# Mutating a nanobody against Acinetobacter acylphosphatase

The target, acylphosphatase from Acinetobacter: MQQGFYLTVMGKVQGVGYRRWFAKQAQAKGLTGYVKNLANGEVEAVIYGERCAVQEMLDQSLVGPSRAEVTYLHYRSYDQTDDQGFSIVR

The starting binder, a 125-residue nanobody: QVQLQESGGGLVQAGGSLRLSCAASGRTSRLYAMGWFRQAPGKEREFVAAIDLSDGSTKYVDSVKGRFTISRDNSKNTVYLEMNSLKPEDTAVYYCGAILKLQDISVDPGYYAYWGQGTQVTVSS

Co-folded model of the target and the binder:
């Protein structure tokens, strides 16, 4: 019923509104977790919640907002999160 | 979304054969690989076999090499596991899993984004 993923997103994904877009999608789906830019140019995220919502969020992360160009998505199952909602982390 | 549905499980005598099917539906064009895992009672889900949906390359756990064959149909929407020379230790729930595009193929179940409900395989002596 509940599912979680840790993921890193690679490509043209910083400076294109990716984190803001990601957080809006995750919040609308009732997911908990976070999204964060990494120093290496990648975006890191944790998503947790209802299985179908998590799977849809993961699928949508391959696309991103219109200015983004996702070239690689690395993800792995993640058992739980301490986060109470979904936030953008610096 | 992608849905996976396994079929073909059942009860078979040792030395027998079964063919499992996993049908994928939904946004299947975003899948990179599909694979089979199995879980016996009290054990962790273990890798059995996987197939790359783009080039058809395969990977197997050593204990099934020469006995099991993974394959796919031309549409790449259905993956099969032909299981021959079955042994009682092959008894498990068999799960189909799928990996999204832009992710590396893996024997680690944590890298599979989608799972079926499982199909029981029971090999009696």
């Amino acid at each position: 019923m509940q599912q979680g993923f840790y993921l890193t997103v690679m490509g043209k994904v910083q400076g294109v509104g990716y984190r803001r877009w990601f957080a809006k999608q995750a919040q609308a789906k009732g997911l908990t977790g976070y999204v964060k830019n990494l120093a290496n140019g990648e975006v890191e995220a944790v998503i947790y919640g209802e299985r179908c919502a998590v799977q849809e969020m993961l699928d949508q992360s391959l696309v991103g907002p219109s200015r983004a160009e996702v070239t690689y998505l690395h993800y792995r199952s993640y058992d739980q999160t301490d986060d109470q909602g979904f936030s953008i982390v610096r | 979304q992608v849905q996976l549905q396994e079929s073909g499980g059942g009860l078979v005598q040792a030395g027998g054969s079964l063919r499992l099917s996993c049908a994928a539906s939904g946004r299947t064009s975003r899948l990179y690989a599909m694979g089979w895992f199995r879980q016996a009672p009290g054990k962790e889900r273990e890798f059995v076999a996987a197939i790359d949906l783009s080039d058809g390359s395969t990977k197997y756990v050593d204990s099934v090499k020469g006995r099991f064959t993974i394959s796919r149909d031309n549409s790449k929407n259905t993956v099969y596991l032909e299981m021959n020379s079955l042994k009682p230790e092959d008894t498990a729930v068999y799960y189909c899993g799928a990996i999204l595009k832009l992710q590396d193929i893996s024997v680690d179940p944590g890298y599979y984004a989608y799972w079926g409900q499982g199909t029981q395989v029971t090999v009696s002596s």

The site spans a target helix, from Cys52 to Val63, and a neighbouring stretch of mostly β-strand, from Val70 to Ser77. The nanobody's CDR3 loop lies along the strand, while its N-terminus and CDR1 meet the helix. Residues are numbered sequentially, not by an antibody scheme.

All structures and outcomes here are computed predictions, not measurements. Every mutation is in the binder, and each variant is compared with the parent sequence, the best design up to that point.

## 1. R30S, L102G and D104E

This variant has lower predicted affinity than the parent sequence. In the parent, binder Arg30 forms a salt bridge with target Asp59, and binder Asp104 hydrogen-bonds to target Tyr72. Binder Leu102 nestles against target Leu62, Val70, Thr71 and Tyr72, pairing backbones with Leu73. The variant has no reliable pose, and the three effects cannot be separated.

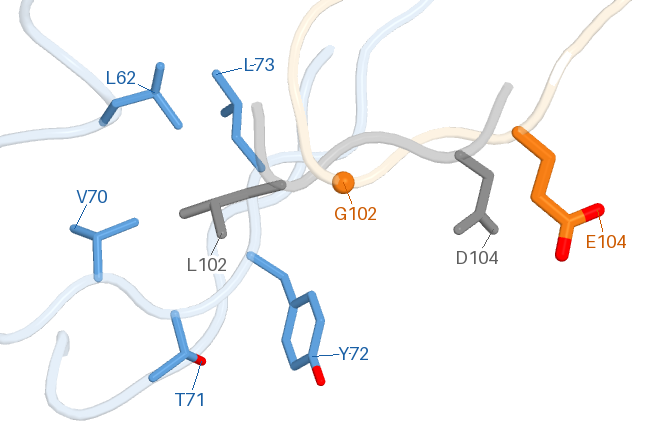
L102G and D104E near target Leu62 and Val70 to Leu73, with old side chains gray, new ones orange and target residues blue. In every panel, a dashed line is a polar contact in that particular model; the description keeps to bonds found in a majority of the models.

## 2. L100Y and G110E

With L100Y and G110E, modelled binding worsens. Binder Leu100 sits against target Leu58, Leu62 and Tyr75, a hydrophobic patch that tyrosine may crowd. Binder Gly110 pairs backbones with target Ser77, and glutamate adds charge there. No dependable arrangement emerges to show which matters.

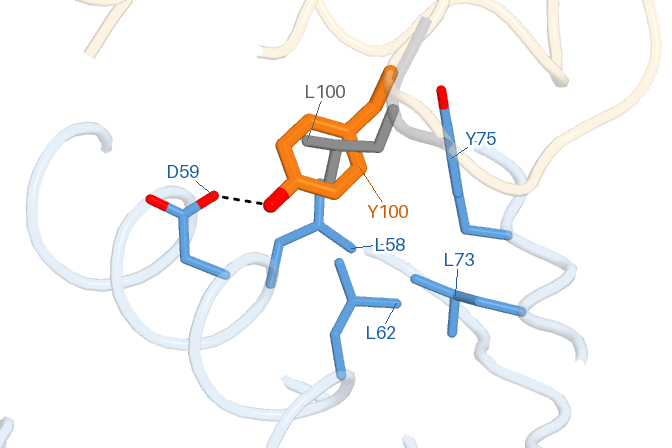
L100Y with target Leu58, Asp59, Leu62, Leu73 and Tyr75.

## 3. I99A and L102I

The I99A, L102I variant is expected to be less able to bind. Binder Ile99 only grazes target Tyr75, whereas Leu102 is closely engaged with the strand. Isoleucine branches nearer the backbone than leucine and may fit poorly at 102, but the pose is uncertain and either mutation could be responsible.

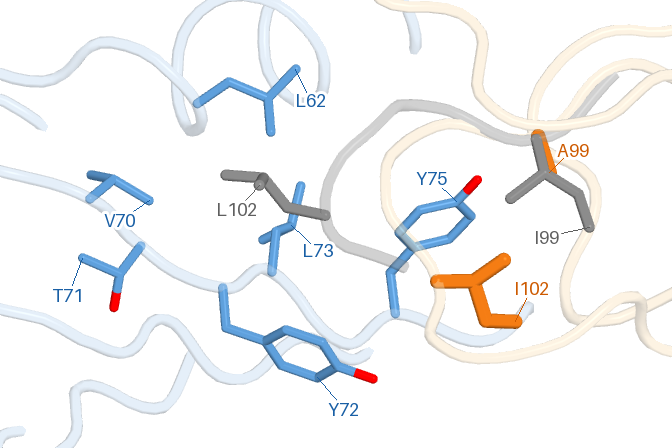
L102I and I99A, laid onto the parent's pose, with target Leu62, Val70 to Leu73 and Tyr75.

## 4. R30G, Y32R and G110H

The prediction for this variant is a gain in binding. Binder His110 keeps glycine's backbone pairing with target Ser77, adds another hydrogen bond to it, and rests against Arg76 and Ser77. Binder Gly30 gives up the salt bridge to target Asp59, which now hydrogen-bonds to binder Tyr114. Binder Gln1 also settles against target Cys52, while position 32 makes no lasting contact before or after.

The histidine is a plausible source of the gain, though it is not tested alone. All three mutations enter the parent sequence.

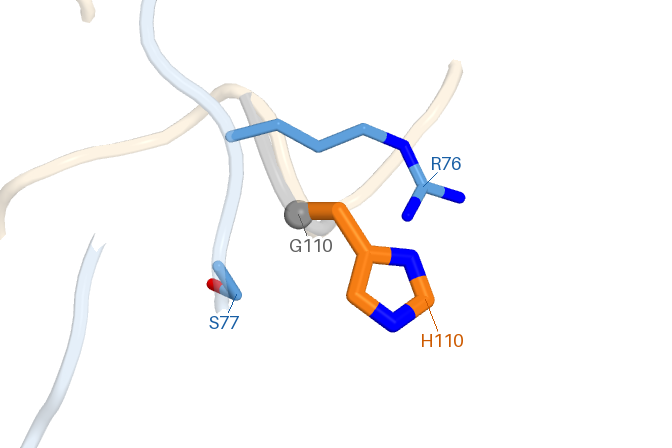
G110H with target Arg76 and Ser77.

## 5. L102F, H110D and A113I

These mutations make predicted binding much weaker. Phenylalanine enlarges binder residue 102, and aspartate removes the ring lying against target Arg76. Isoleucine adds bulk where binder Ala113 touches target Tyr75 and bonds through its backbone to Gln55. Crowding is possible, but the model finds no convincing complex.

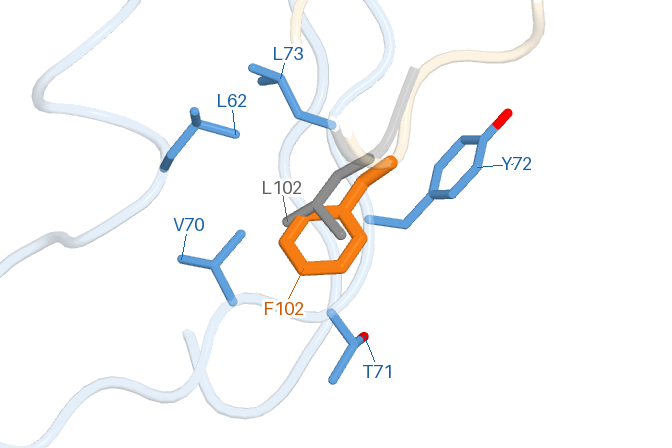
L102F with target Leu62 and Val70 to Leu73.

## 6. Q103F

Variant Q103F has far lower predicted affinity. Binder Gln103 lies against target Tyr75 and hydrogen-bonds to its backbone. Phenylalanine yields no reliable pose, suggesting that a broad, rigid ring cannot follow the path of the slender glutamine.

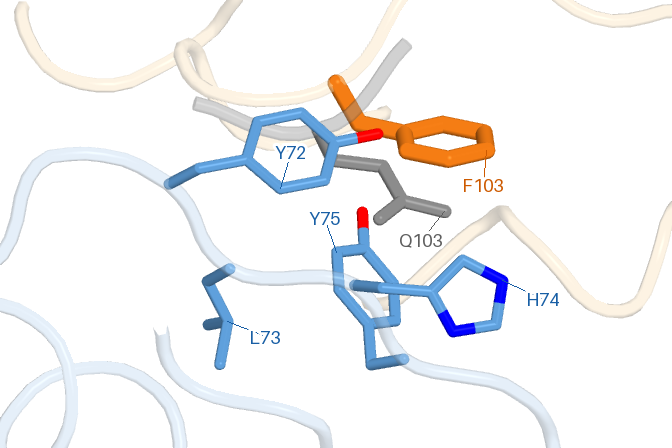
Q103F with target Tyr72 to Tyr75.

## 7. L102I and Q103E

With L102I and Q103E, computed binding worsens sharply, and the pose becomes uncertain. Glutamate keeps glutamine's shape but puts a negative charge near the backbone of target Tyr75, which may be costly. The altered branching at binder position 102 could also contribute.

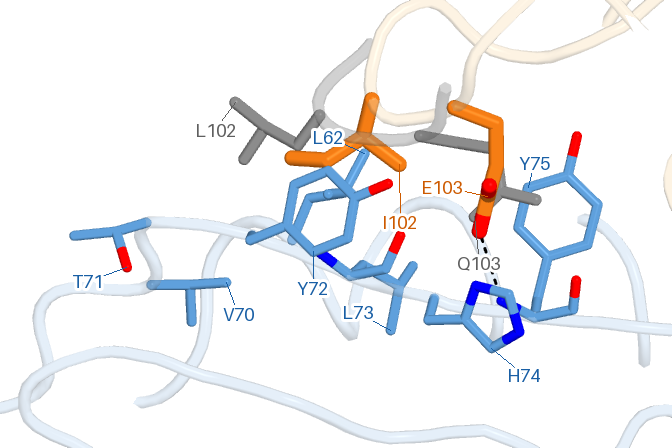
L102I and Q103E with target Leu62 and Val70 to Tyr75.

## 8. Y111R

The Y111R variant is expected to bind about as well as the parent sequence. Binder Tyr111 lies against target His74 and Arg76, with a backbone hydrogen bond to Tyr75. Arginine loses the Arg76 contact, keeps the others and adds a bond to the Tyr75 backbone.

Elsewhere, binder His110 gains a hydrogen bond to target Ser77, and binder Arg27 loses its salt bridge to target Glu56. These changes appear to cancel, and Tyr111 stays.

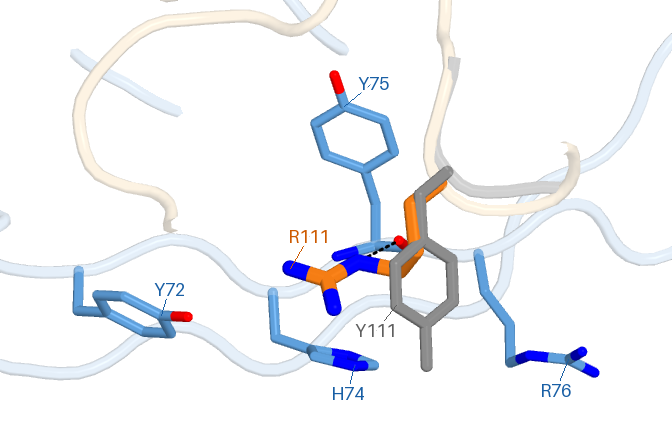
Y111R with target Tyr72, His74, Tyr75 and Arg76.

## 9. I99L

The prediction for I99L is a loss of binding. Both side chains merely brush target Tyr75, and binder Gln103 even gains a hydrogen bond to that residue. The contacts do not explain the result; position 99 may help shape the loop.

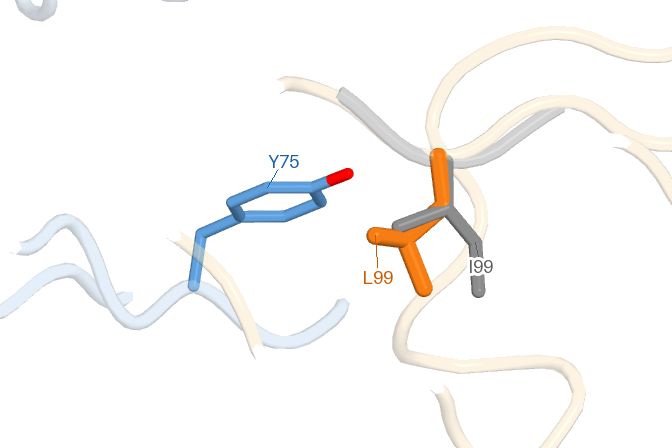
I99L with target Tyr75.

## 10. Q103N

Q103N makes modelled binding weaker. Asparagine keeps the amide but is one methylene shorter, so it may fail to reach target Tyr75 as glutamine does. With no trustworthy pose, this remains an inference.

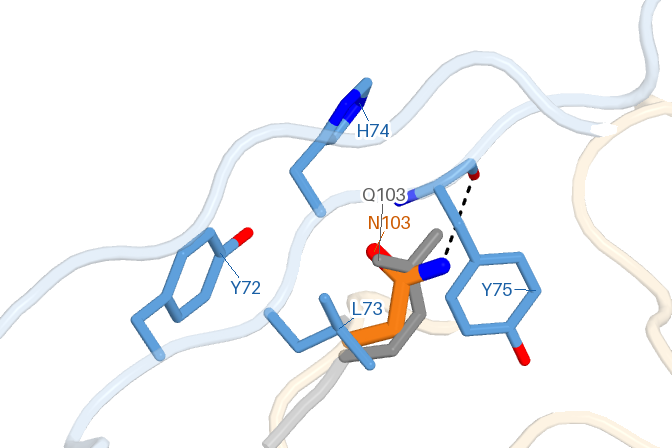
Q103N with target Tyr72 to Tyr75.

## 11. I99L, L102F and Y111T

This variant has much lower predicted affinity, and no settled pose. Threonine removes the binder ring that covers target His74 and Arg76, while phenylalanine adds bulk near target Leu62. Since I99L is unfavorable alone, the loss says little about either companion individually.

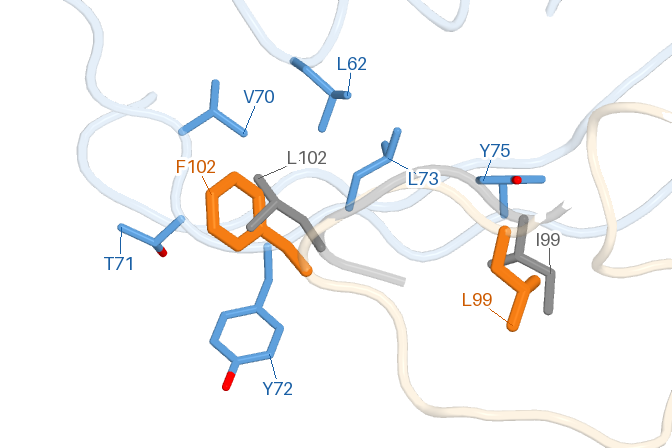
L102F and I99L with target Leu62, Val70 to Leu73 and Tyr75.

## 12. I99L, D108V and Y111S

With these mutations, predicted binding worsens greatly. Valine cannot form the salt bridge that binder Asp108 makes with target Arg76 in the starting design, and serine offers that arginine far less surface than tyrosine. The pose is unreliable, however, and I99L again clouds the comparison.

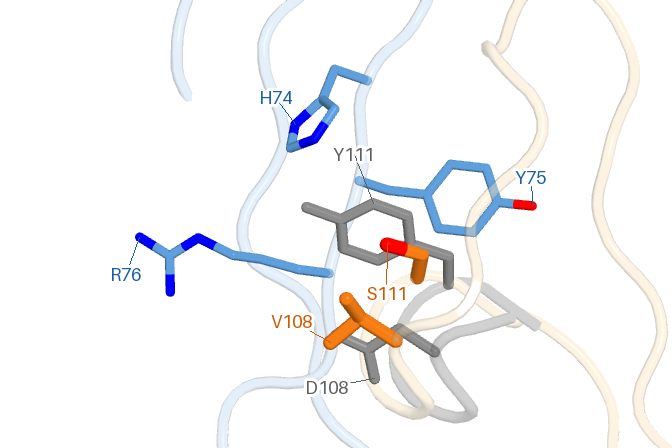
Y111S and D108V with target His74, Tyr75 and Arg76.

## 13. Q103M and Y111H

The Q103M, Y111H variant is expected to be far better able to bind. Binder Met103 gives up the hydrogen bond to the backbone of target Tyr75 but lies against both His74 and Tyr75. Binder His111 preserves tyrosine's contacts with a smaller ring.

Methionine is unbranched, flexible and uncharged, with roughly glutamine's reach. That may explain why it fits where phenylalanine and asparagine apparently do not, although the gain belongs to the pair of mutations. Both enter the parent sequence.

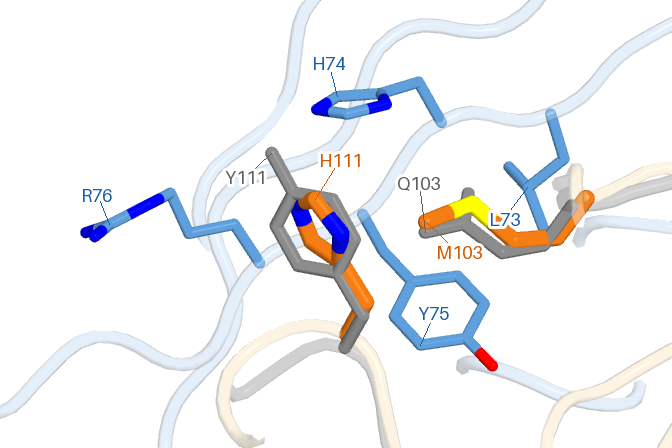
Y111H and Q103M with target Leu73 to Arg76.

## 14. A98P, I99P and L100I

The prediction here is a large loss of binding. Binder Ala98 and Ile99 scarcely touch target Tyr75, but consecutive prolines restrict the backbone. They may displace binder residue 100, itself reshaped, from target Leu58, Leu62 and Tyr75. No credible pose is available to check this.

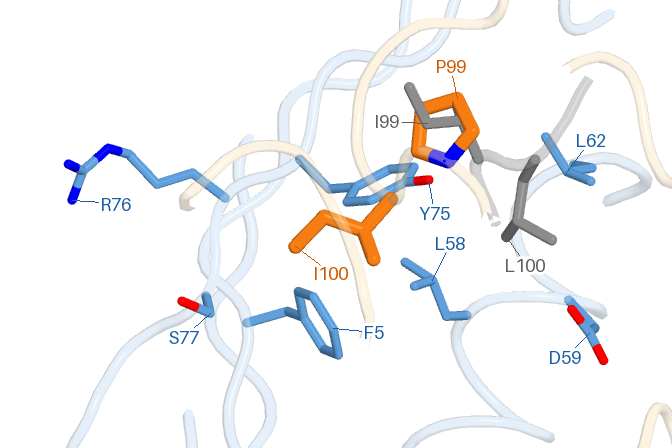
L100I and I99P, laid onto the parent's pose, with target Phe5, Leu58, Asp59, Leu62 and Tyr75 to Ser77.

## 15. L102G, M103Q and H111Y

These mutations make computed binding far weaker. Two of them undo variant 13, so the sequence differs from variant 4 only by L102G. Variant 4 has a defined pose and this one does not. Glycine can still form backbone hydrogen bonds, so the binder probably needs leucine's hydrophobic contact, or the restraint it places on the loop.

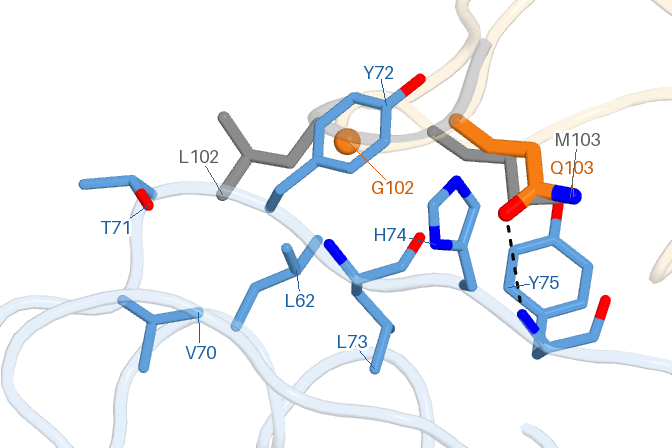
L102G and M103Q with target Leu62 and Val70 to Tyr75.

## 16. L102F, M103L and Y114L

This variant has far lower predicted affinity. Binder Phe102 still touches the strand but loses the contact with target Val70 and the backbone pairing with Leu73. Binder Leu103 keeps methionine's contacts. Binder Leu114 stays against target Gln55 but lacks the hydroxyl to bond with Asp59.

Binder Gln1 also loses its hydrogen bond to target Cys52, and binder Leu100 and His111 lose touch with target Leu62 and Arg76, respectively. The whole interface seems to loosen.

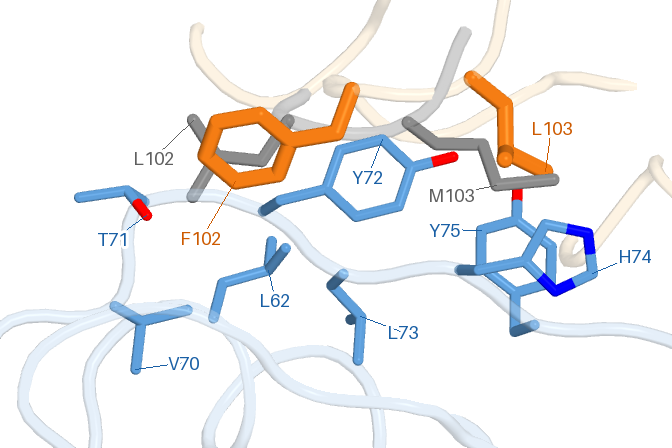
L102F and M103L with target Leu62 and Val70 to Tyr75.

## 17. G30F

With G30F, predicted binding improves. Binder Gly30 makes no lasting contact, whereas phenylalanine lies against target Asp59 and Leu62. Binder Gln1 also gains a backbone hydrogen bond to Asp59. The ring probably helps by covering exposed helix surface, and the mutation is kept.

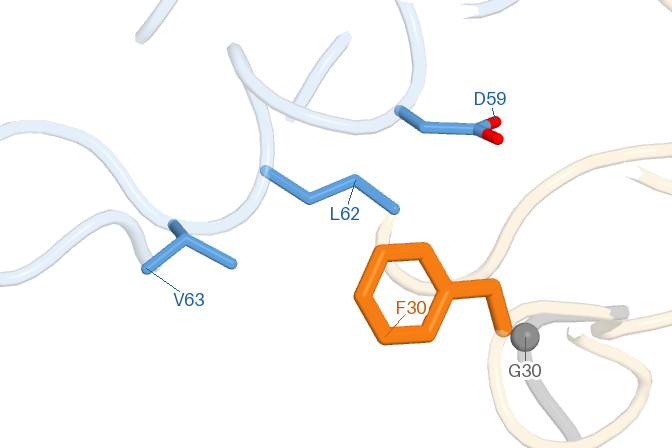
G30F with target Asp59, Leu62 and Val63.

## The final design

Variant 17 is the best overall, carrying R30F, Y32R, Q103M, G110H and Y111H. Its interface is confidently modelled, and it is predicted to bind far better than the starting nanobody.

Its sequence: QVQLQESGGGLVQAGGSLRLSCAASGRTSFLRAMGWFRQAPGKEREFVAAIDLSDGSTKYVDSVKGRFTISRDNSKNTVYLEMNSLKPEDTAVYYCGAILKLMDISVDPHHYAYWGQGTQVTVSS

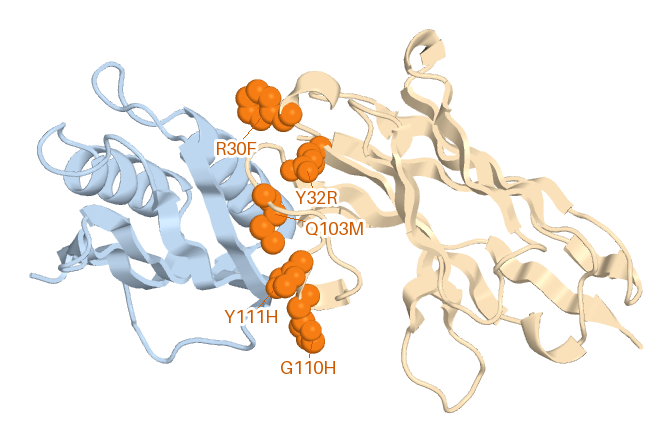
The final complex, with the target pale blue, the binder pale orange and side chains that differ from the start as orange spheres.

## What the target wants

The predictions favor a CDR3 that hydrogen-bonds through its backbone to target Leu73, Tyr75 and Ser77. Leucines at binder positions 100 and 102 cover the hydrophobic surface around target Leu62. No variant replacing either improves, though the evidence is clearest for 102.

Along the strand, the predictions favor a long, flexible, uncharged side chain at binder position 103, with methionine in the best design. Histidines at 110 and 111 lie against target Arg76, and arginine is a tolerated substitute for tyrosine at 111. On the helix, binder Phe30 covers target Asp59 and Leu62, so a salt bridge from that position appears dispensable. Binder Gln1, Ala113 and Tyr114 add hydrogen bonds to the helix, as Asp104 does to target Tyr72.

The predictions argue against glycine at binder position 102, phenylalanine or asparagine at 103, and leucine at 99. More tentatively, because they appear only in combinations, they also disfavor isoleucine or phenylalanine at 102, small side chains at 111, acidic residues at 103 or 110, and prolines at the start of CDR3.